# Editing a nanobody against a DUF2007 domain-containing protein

Target sequence, from a DUF2007 domain-containing protein: MQMQDENFSVIYSGNIVQVDFIKSVLEGSGIQCVLQDEYLGRMRPYAVPGGIKVLVPNADVDKARRIVEDFIKDSTA

Starting nanobody, numbered sequentially along the chain: QVQLVETGGGLVQAGGSLRLSCVASGGTFRILYSGWFRQAPGKERDFVAGILWRSGSAYYQDSVKGRFTISRDNAKNTVYLQMNSLKPEDTAVYYCKAGILELDEGGTLLVVWGRGTLVTVSS

Modelled complex:
């Protein structure tokens, strides 16, 4: 549960559709990606407080955030 | 229901090219993102390329950068994968995937997969 305190940081939180894209792109770019609360988010994506969290190694945070920023800009409705 | 249908797979010699297409149809929807994945025998399904629908921003697995190009045609609800300089290790079933906002009855977010198209690259 405390992965982000040691080696990982949360870089995105969203519903299963949003997280699905982010995870796919990060892993395809060679960035290890861990999801937190995936079970609850998958069953009730709109009802889960905080959404599904995406975590990456601390060394990759800057690279990962640039990808996340592109996604957020594209997803604004 | 939104469905994805891939075409363009086949047999090609190493160094050759193929272009895959994936058409989304069925109902009223907006594509939020799309991508291509591949699965070789005995391996897990791996990300190949992804595209954000509104901006057209594209992302690639490192092993295909410079050889593959993902693109989309908004008017046709179609995503493409241009595969150049193909290698035997590119042999796999290629799957189209999309994140969809289905607009019937107030909007539902869905992840949809195609059935796949086989690409075989001979040496």
């Amino acid at each position: 549960m405390q992965m982000q305190d040691e080696n990982f940081s949360v870089i995105y939180s969203g519903n299963i559709v949003q997280v699905d894209f982010i995870k796919s792109v990060l892993e395809g770019s060679g960035i290890q990606c861990v999801l937190q609360d995936e079970y609850l988010g998958r069953m009730r994506p709109y009802a889960v407080p905080g959404g599904i969290k995406v975590l990456v190694p601390n060394a990759d945070v800057d690279k990962a955030r640039r990808i996340v920023e592109d996604f957020i800009k594209d997803s604004t409705a | 229901q939104v469905q994805l249908v891939e075409t363009g797979g086949g047999l090609v010699q190493a160094g050759g090219s193929l272009r895959l297409s994936c058409v989304a149809s069925g109902g009223t929807f907006r594509i939020l993102y799309s991508g291509w994945f591949r699965q070789a025998p005995g391996k897990e399904r791996d990300f190949v390329a992804g595209i954000l629908w509104r901006s057209g921003s594209a992302y690639y697995q490192d092993s295909v950068k410079g050889r593959f190009t993902i693109s989309r045609d908004n008017a046709k609800n179609t995503v493409y994968l241009q595969m150049n300089s193909l290698k035997p290790e590119d042999t796999a079933v290629y799957y189209c995937k999309a994140g969809i906002l289905e607009l019937d009855e107030g909007g539902t977010l869905l992840v949809v997969w195609g059935r796949g198209t086989l690409v075989t690259v001979s040496s």

All structures and binding effects described here were computed, and would need experiments to confirm them.

## CDR3 and the target's V17 and D20

The first edit was V111T, in the binder's CDR3, and the variant seemed in the prediction to bind about as strongly as the starting design. V111 had rested against the target's V17 and D20, whereas T111 only grazed V17. Threonine has nearly the shape of valine, with a hydroxyl in place of a methyl group. Since the lighter contact had no clear cost, valine's hydrophobic packing probably contributed little here. The edit was not kept.

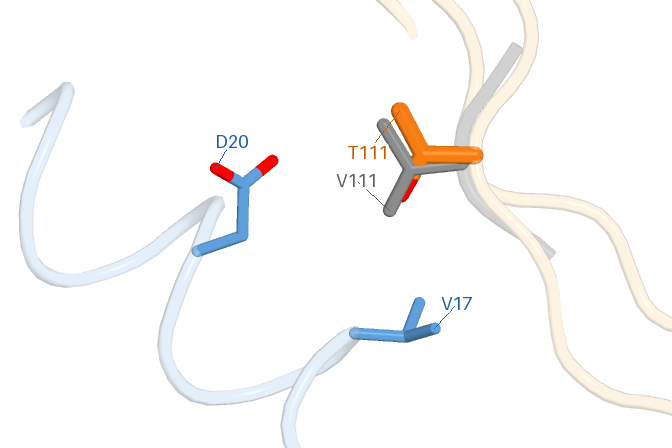
V111T beside the target's V17 and D20, with the old side chain in gray, the new one in orange and target residues in blue. In every panel, a dashed line is a polar contact in that particular model; the discussion ignores those that don't recur across predictions.

The short version for V111D was better predicted binding. Like valine, the aspartate lay against the target's V17, but it also brought a negative charge close to the target's D20, which would ordinarily be unfavorable. Elsewhere, the binder's L109 gained contact with the target's Q18. A small adjustment of the loop may have outweighed the repulsion, although the contacts of D111 itself did not explain the gain. This variant became the best design so far.

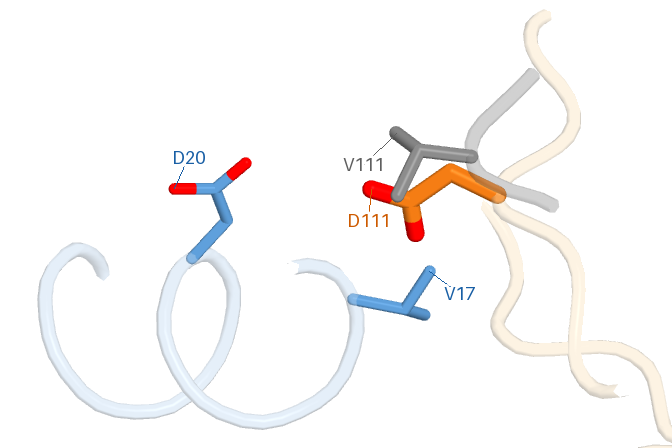
V111D with the target's V17 and D20.

By the model's reckoning, the E105R variant was as good a binder as the best design so far. Neither glutamate nor arginine made a lasting contact with the target from this CDR3 position. Even a charge reversal can go unnoticed when the side chain has no partner across the interface. The binder kept E105.

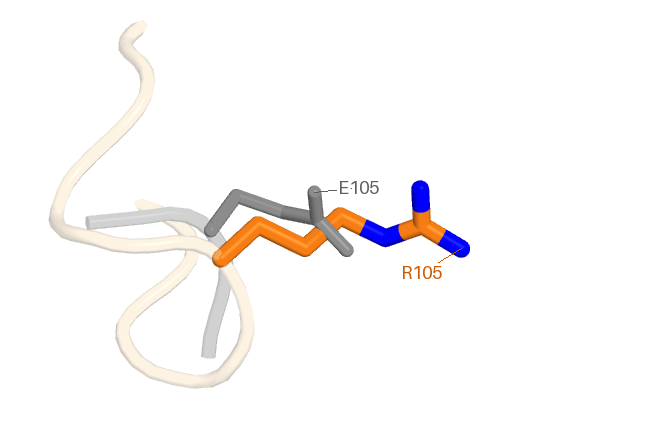
E105R, with no target residue near enough to be drawn.

## The CDR2 and CDR3 sides of the interface

With R54N, in CDR2, the modelled complex held together about as before. R54 had hydrogen-bonded through its backbone to the target's D74 and lain against both D74 and A77. Asparagine preserved the backbone bond and the D74 packing, gave up A77 and added a hydrogen bond to the backbone of D74. A main-chain bond can survive a change of side chain, which may explain the tolerance. R54 stayed.

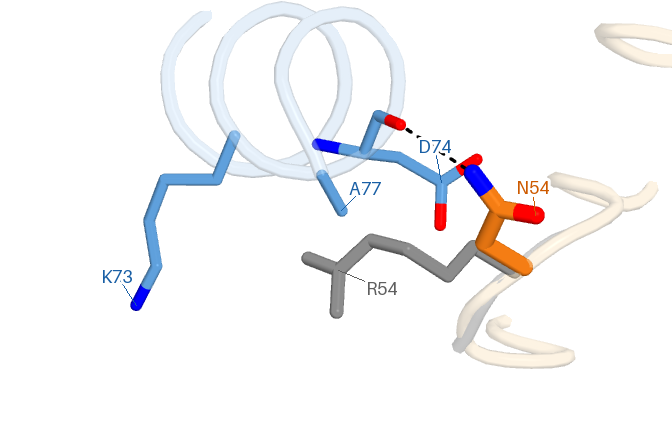
R54N with the target's K73, D74 and A77.

In silico, L110V was not expected to alter affinity. Leucine at this CDR3 position only brushed the target's V17, and the shorter valine did the same. Exchanging one hydrophobic side chain for another apparently mattered little where there was so little contact, and the edit was set aside.

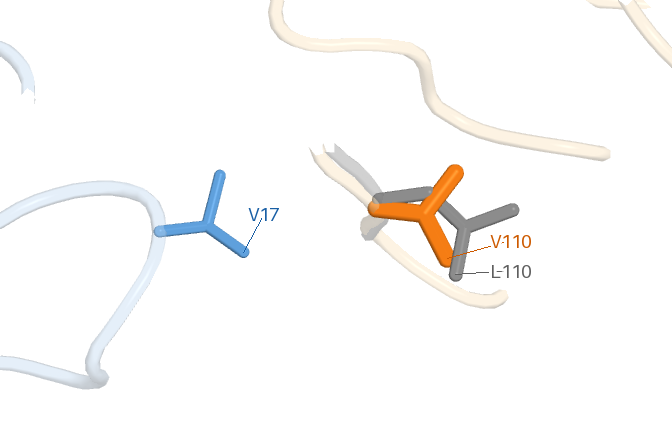
L110V with the target's V17.

## Around the target's F21, V25 and I67

The Y59K variant, edited in CDR2, was predicted to bind far less strongly than the best design so far. Y59 had done a double job, fitting against the target's hydrophobic V25 and I67 while hydrogen-bonding to its D70. Lysine still reached V25 and formed a salt bridge with D70, but the I67 contact disappeared, as did that between the binder's R54 and the target's A77. The likely lesson was that a salt bridge from a slim, flexible side chain could not replace the broad nonpolar surface of an aromatic ring. Y59 was retained.

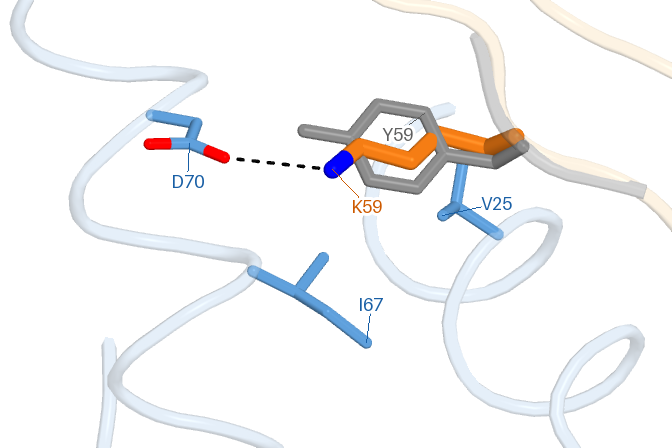
Y59K with the target's V25, I67 and D70.

For G50R, also in CDR2, the prediction in short was much worse binding. G50 had made only glancing contact with the target's F21. With arginine there, the binder could not be placed on the target with any confidence, so there were no new contacts to interpret. Glycine has no side chain, and a long, charged one plausibly found neither room nor suitable surroundings beside the phenylalanine ring. The edit was dropped.

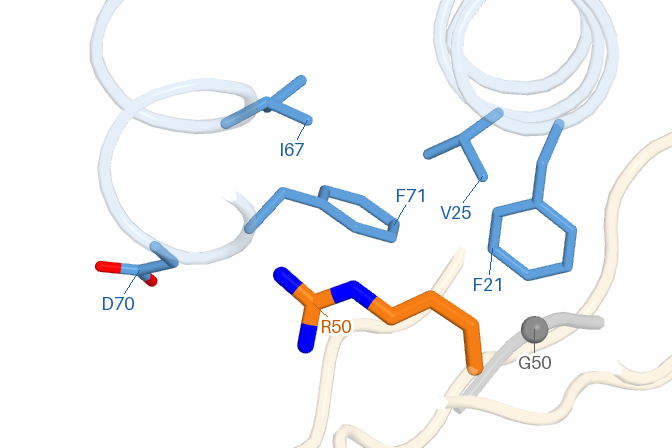
G50R with the target's F21, V25, I67, D70 and F71.

## Loop positions at the margins

The model rated the E102L variant on a par with the best design so far. This CDR3 position had no persistent contact with the target as either glutamate or leucine. Added hydrophobicity generally helps binding when it is buried against a partner, and this leucine evidently found none on the target. E102 remained.

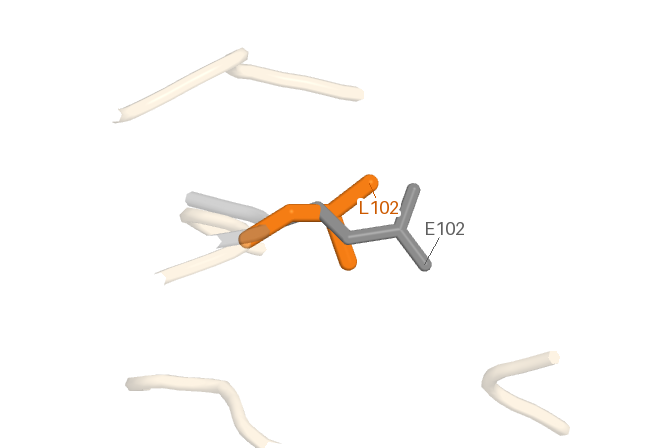
E102L, with no target residue close enough to be shown.

Owing to I51Y, the modelled complex weakened. Isoleucine and tyrosine alike scarcely reached the target's F21, so direct contacts did not account for the result. Farther along CDR2, however, R54 lost its contact with the target's A77. The bulkier ring may have disturbed how the loop sat, an indirect route by which a marginal residue can matter. The binder kept I51.

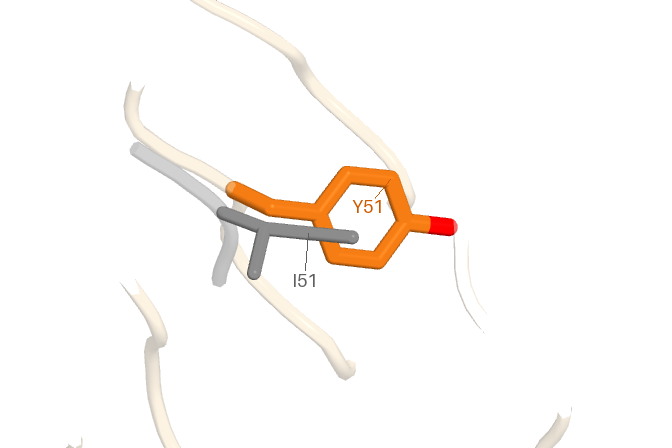
I51Y, with no target residue within drawing distance.

## Facing the target's D20 and D74

D111N left the computed affinity about where it was. Asparagine maintained the contact with the target's V17 and replaced the close approach of like charges with a hydrogen bond to its D20. That looked like better local chemistry, but the binder's Y33 lost contact with the target's F71, and the binder's L109 with the target's Q18. The gain and losses may have cancelled. The tie also suggested that a negative charge was not essential at this position. D111 was carried forward.

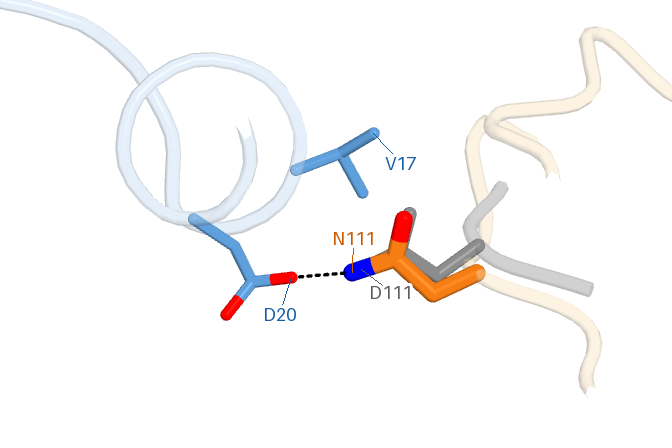
D111N with the target's V17 and D20.

The S55R variant appeared, as modelled, to bind about as tightly as the best design so far. In CDR2, S55 had hydrogen-bonded to the target's D74 through both backbone and side chain. Arginine kept the backbone bond and lay along the target's K73 and D74 without forming a salt bridge, while the binder's R54 slipped away from the target's A77. The new packing perhaps made up for what was lost, and S55 stayed in place.

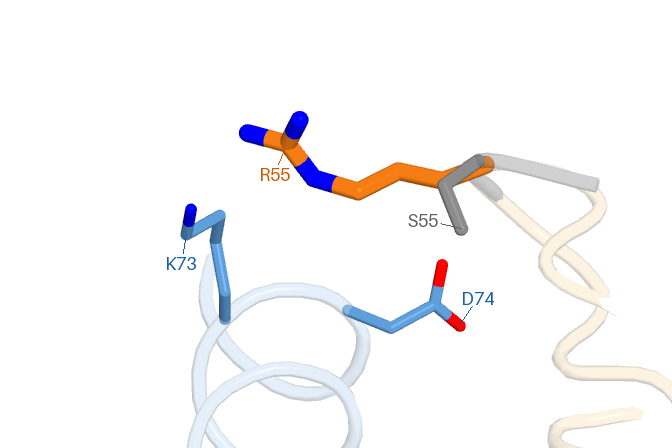
S55R with the target's K73 and D74.

The short version for R54D was far worse predicted binding. Arginine had sat against the target's D74 and A77, with its backbone bonded to D74, but the aspartate variant yielded no reliable bound arrangement. The earlier R54N variant offered a useful comparison, because asparagine is about the size of aspartate and had been tolerated. Repulsion from the target's D74 was therefore a likelier cause than the loss of arginine. Evidently, the acceptance of neighboring like charges at binder position 111 did not extend to this site. The edit was discarded.

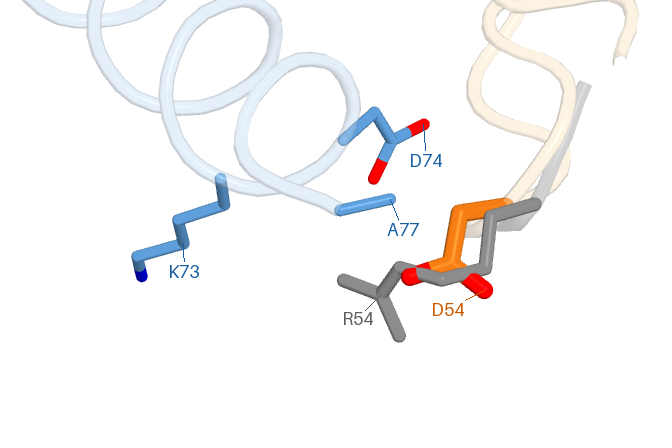
R54D with the target's K73, D74 and A77.

## Along the target from N15 to V25

By the model's reckoning, the Y33A variant was a far weaker binder than the best design so far. From CDR1, Y33 had hydrogen-bonded to the backbone of the target's V17 and pressed against its V17, F21 and F71. Alanine retained only F21, and the binder's L109 also lost its hold on V17. A lone methyl group may have been too little to support this part of the interface, although one substitution could not show which of the losses mattered. The edit was not adopted.

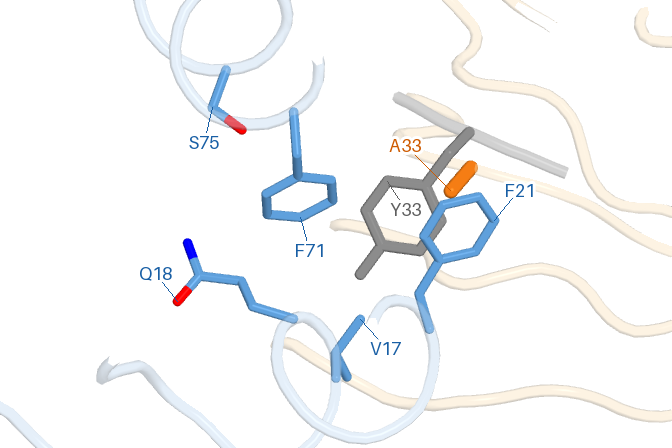
Y33A with the target's V17, Q18, F21, F71 and S75.

As a result of G50I, the predicted complex grew weaker. Where glycine had hardly met the target's F21, isoleucine settled against both F21 and V25. However, the binder's framework residue F47 lost the target's S24 and V25, and the binder's Y33 lost the target's F71. The added side chain probably acted as a wedge, making its own contacts while displacing those of its neighbors. Together with G50R, this pointed to a shortage of space, whether the newcomer was charged or hydrophobic. G50 was retained.

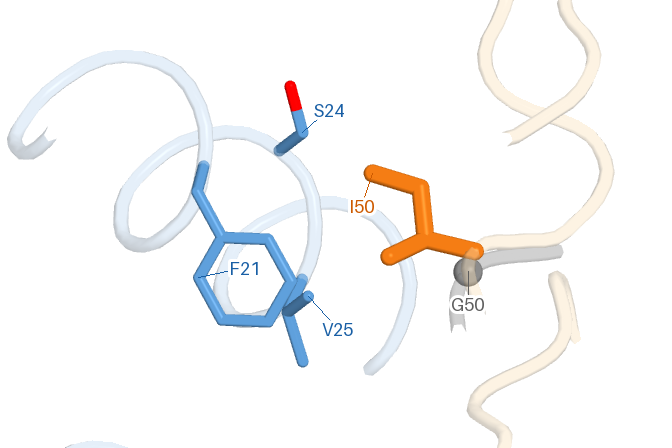
G50I with the target's F21, S24 and V25.

In silico, L109E raised the expected affinity. Leucine at this CDR3 position had leaned on the target's V17 and Q18, whereas glutamate formed hydrogen bonds with its N15 and Q18. Asparagine and glutamine carry amide groups that can donate hydrogen bonds to a carboxylate, so glutamate plausibly suited this polar patch better than a hydrocarbon did. The variant, now carrying L109E+V111D, became the best design so far.

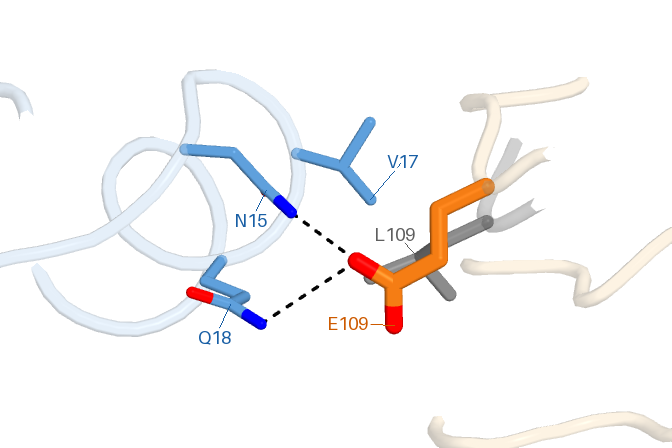
L109E with the target's N15, V17 and Q18.

The Y33T variant seemed in the prediction to bind more strongly than the best design so far. In that design, Y33 had hydrogen-bonded to the backbone of the target's V17 and Q18 and contacted its V17, F21 and F71. Threonine touched only F21, just as alanine had, so the contacts did not explain the opposite outcomes.

Threonine's branched side chain may have filled the space beside F21 better than alanine while being easier to accommodate than tyrosine. The background also differed, since alanine was tried alongside the binder's L109 and threonine alongside E109. Either way, the aromatic ring was not indispensable. Y33T was carried forward with L109E+V111D.

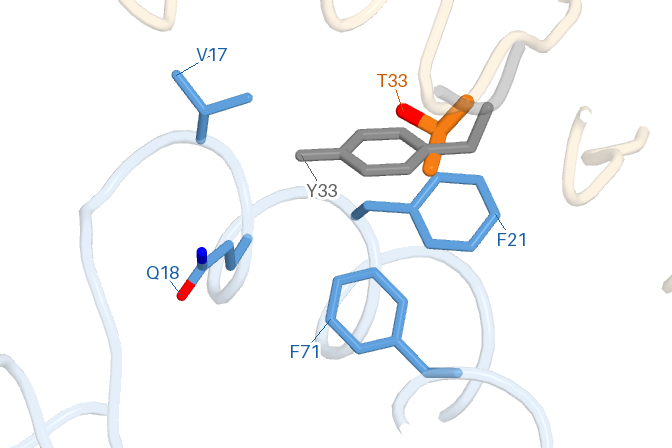
Y33T with the target's V17, Q18, F21 and F71.

## CDR2 and the target's C-terminal end

For R54Y, the prediction in brief was no real change in binding. Tyrosine kept the bond from its own backbone to the target's D74 and the contact with A77, but lacked arginine's hydrogen bond to the D74 backbone. Arginine, asparagine and tyrosine had now all served about equally well, which supported the inference that aspartate's charge had been the trouble. R54 was left as it was.

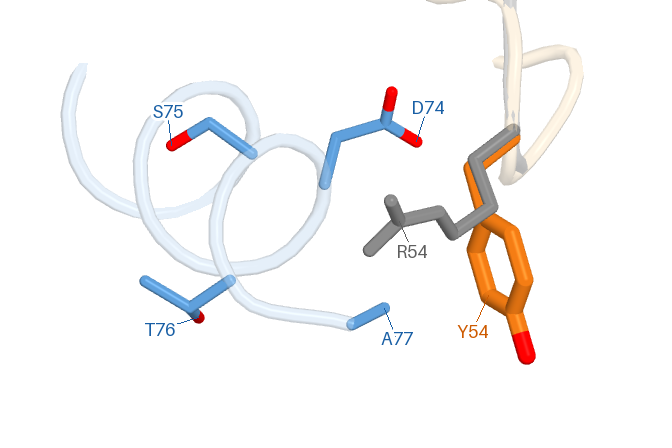
R54Y with the target's D74, S75, T76 and A77.

The model judged the S55Q variant as good a binder as the best design so far. Like arginine before it, glutamine traded serine's side-chain hydrogen bond for packing against the target's K73 and D74, while preserving the bond from its backbone to D74. The binder's R54 also lost its hydrogen bond to the D74 backbone, at no evident net cost. The main chain again seemed to matter more than the side chain, and the edit was not kept.

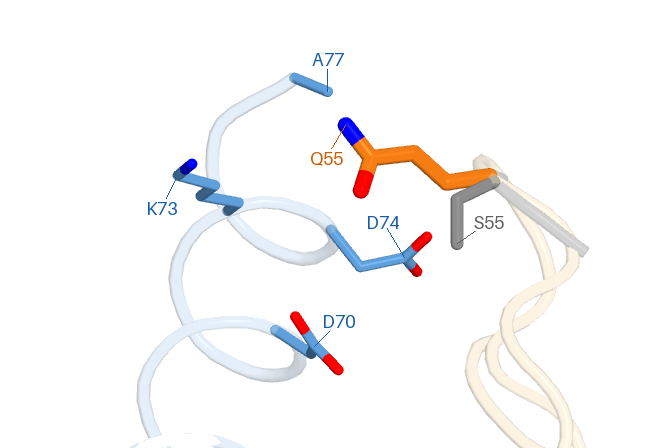
S55Q with the target's D70, K73, D74 and A77.

## The interface as a whole

The best design overall carried Y33T+L109E+V111D. It was predicted to bind far better than the starting nanobody, and its interface was modelled with confidence.

Its sequence was: QVQLVETGGGLVQAGGSLRLSCVASGGTFRILTSGWFRQAPGKERDFVAGILWRSGSAYYQDSVKGRFTISRDNAKNTVYLQMNSLKPEDTAVYYCKAGILELDEGGTELDVWGRGTLVTVSS

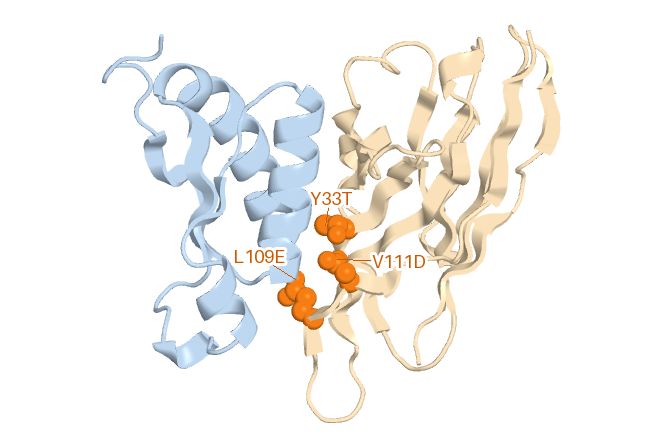
The whole final complex, with the target in pale blue, the binder in pale orange and the side chains of Y33T+L109E+V111D as orange spheres.

The predictions favored a binder that covered the target's helices with aromatic and hydrophobic side chains. The binder's Y59 lay against the target's V25 and I67 and hydrogen-bonded to its D70, a role that lysine filled poorly. The binder's L52 contacted the target's F21, D70, F71 and D74. From the framework, F37 met the target's S24, F47 covered its S24, V25 and G28, and Q61 and the backbone of D62 engaged its G28. L52 and these framework residues were never edited, so their importance was inferred from contacts alone.

Around that center, the predictions favored polar residues. Glutamate did well at binder position 109, where it finally hydrogen-bonded to the target's N15 and rested on its V17. Aspartate was favored at binder position 111, with asparagine about as good, and threonine at position 33, at least alongside E109. Binder positions 54 and 55 held the target's D74 through their backbones and accepted varied side chains, while the edits at 102, 105 and 110 offered no gain.

In the binder, the predictions argued against a bulky replacement for G50, tyrosine at 51, a negative charge at 54, lysine in place of the ring at 59, and alanine at 33 in the setting where it was tried.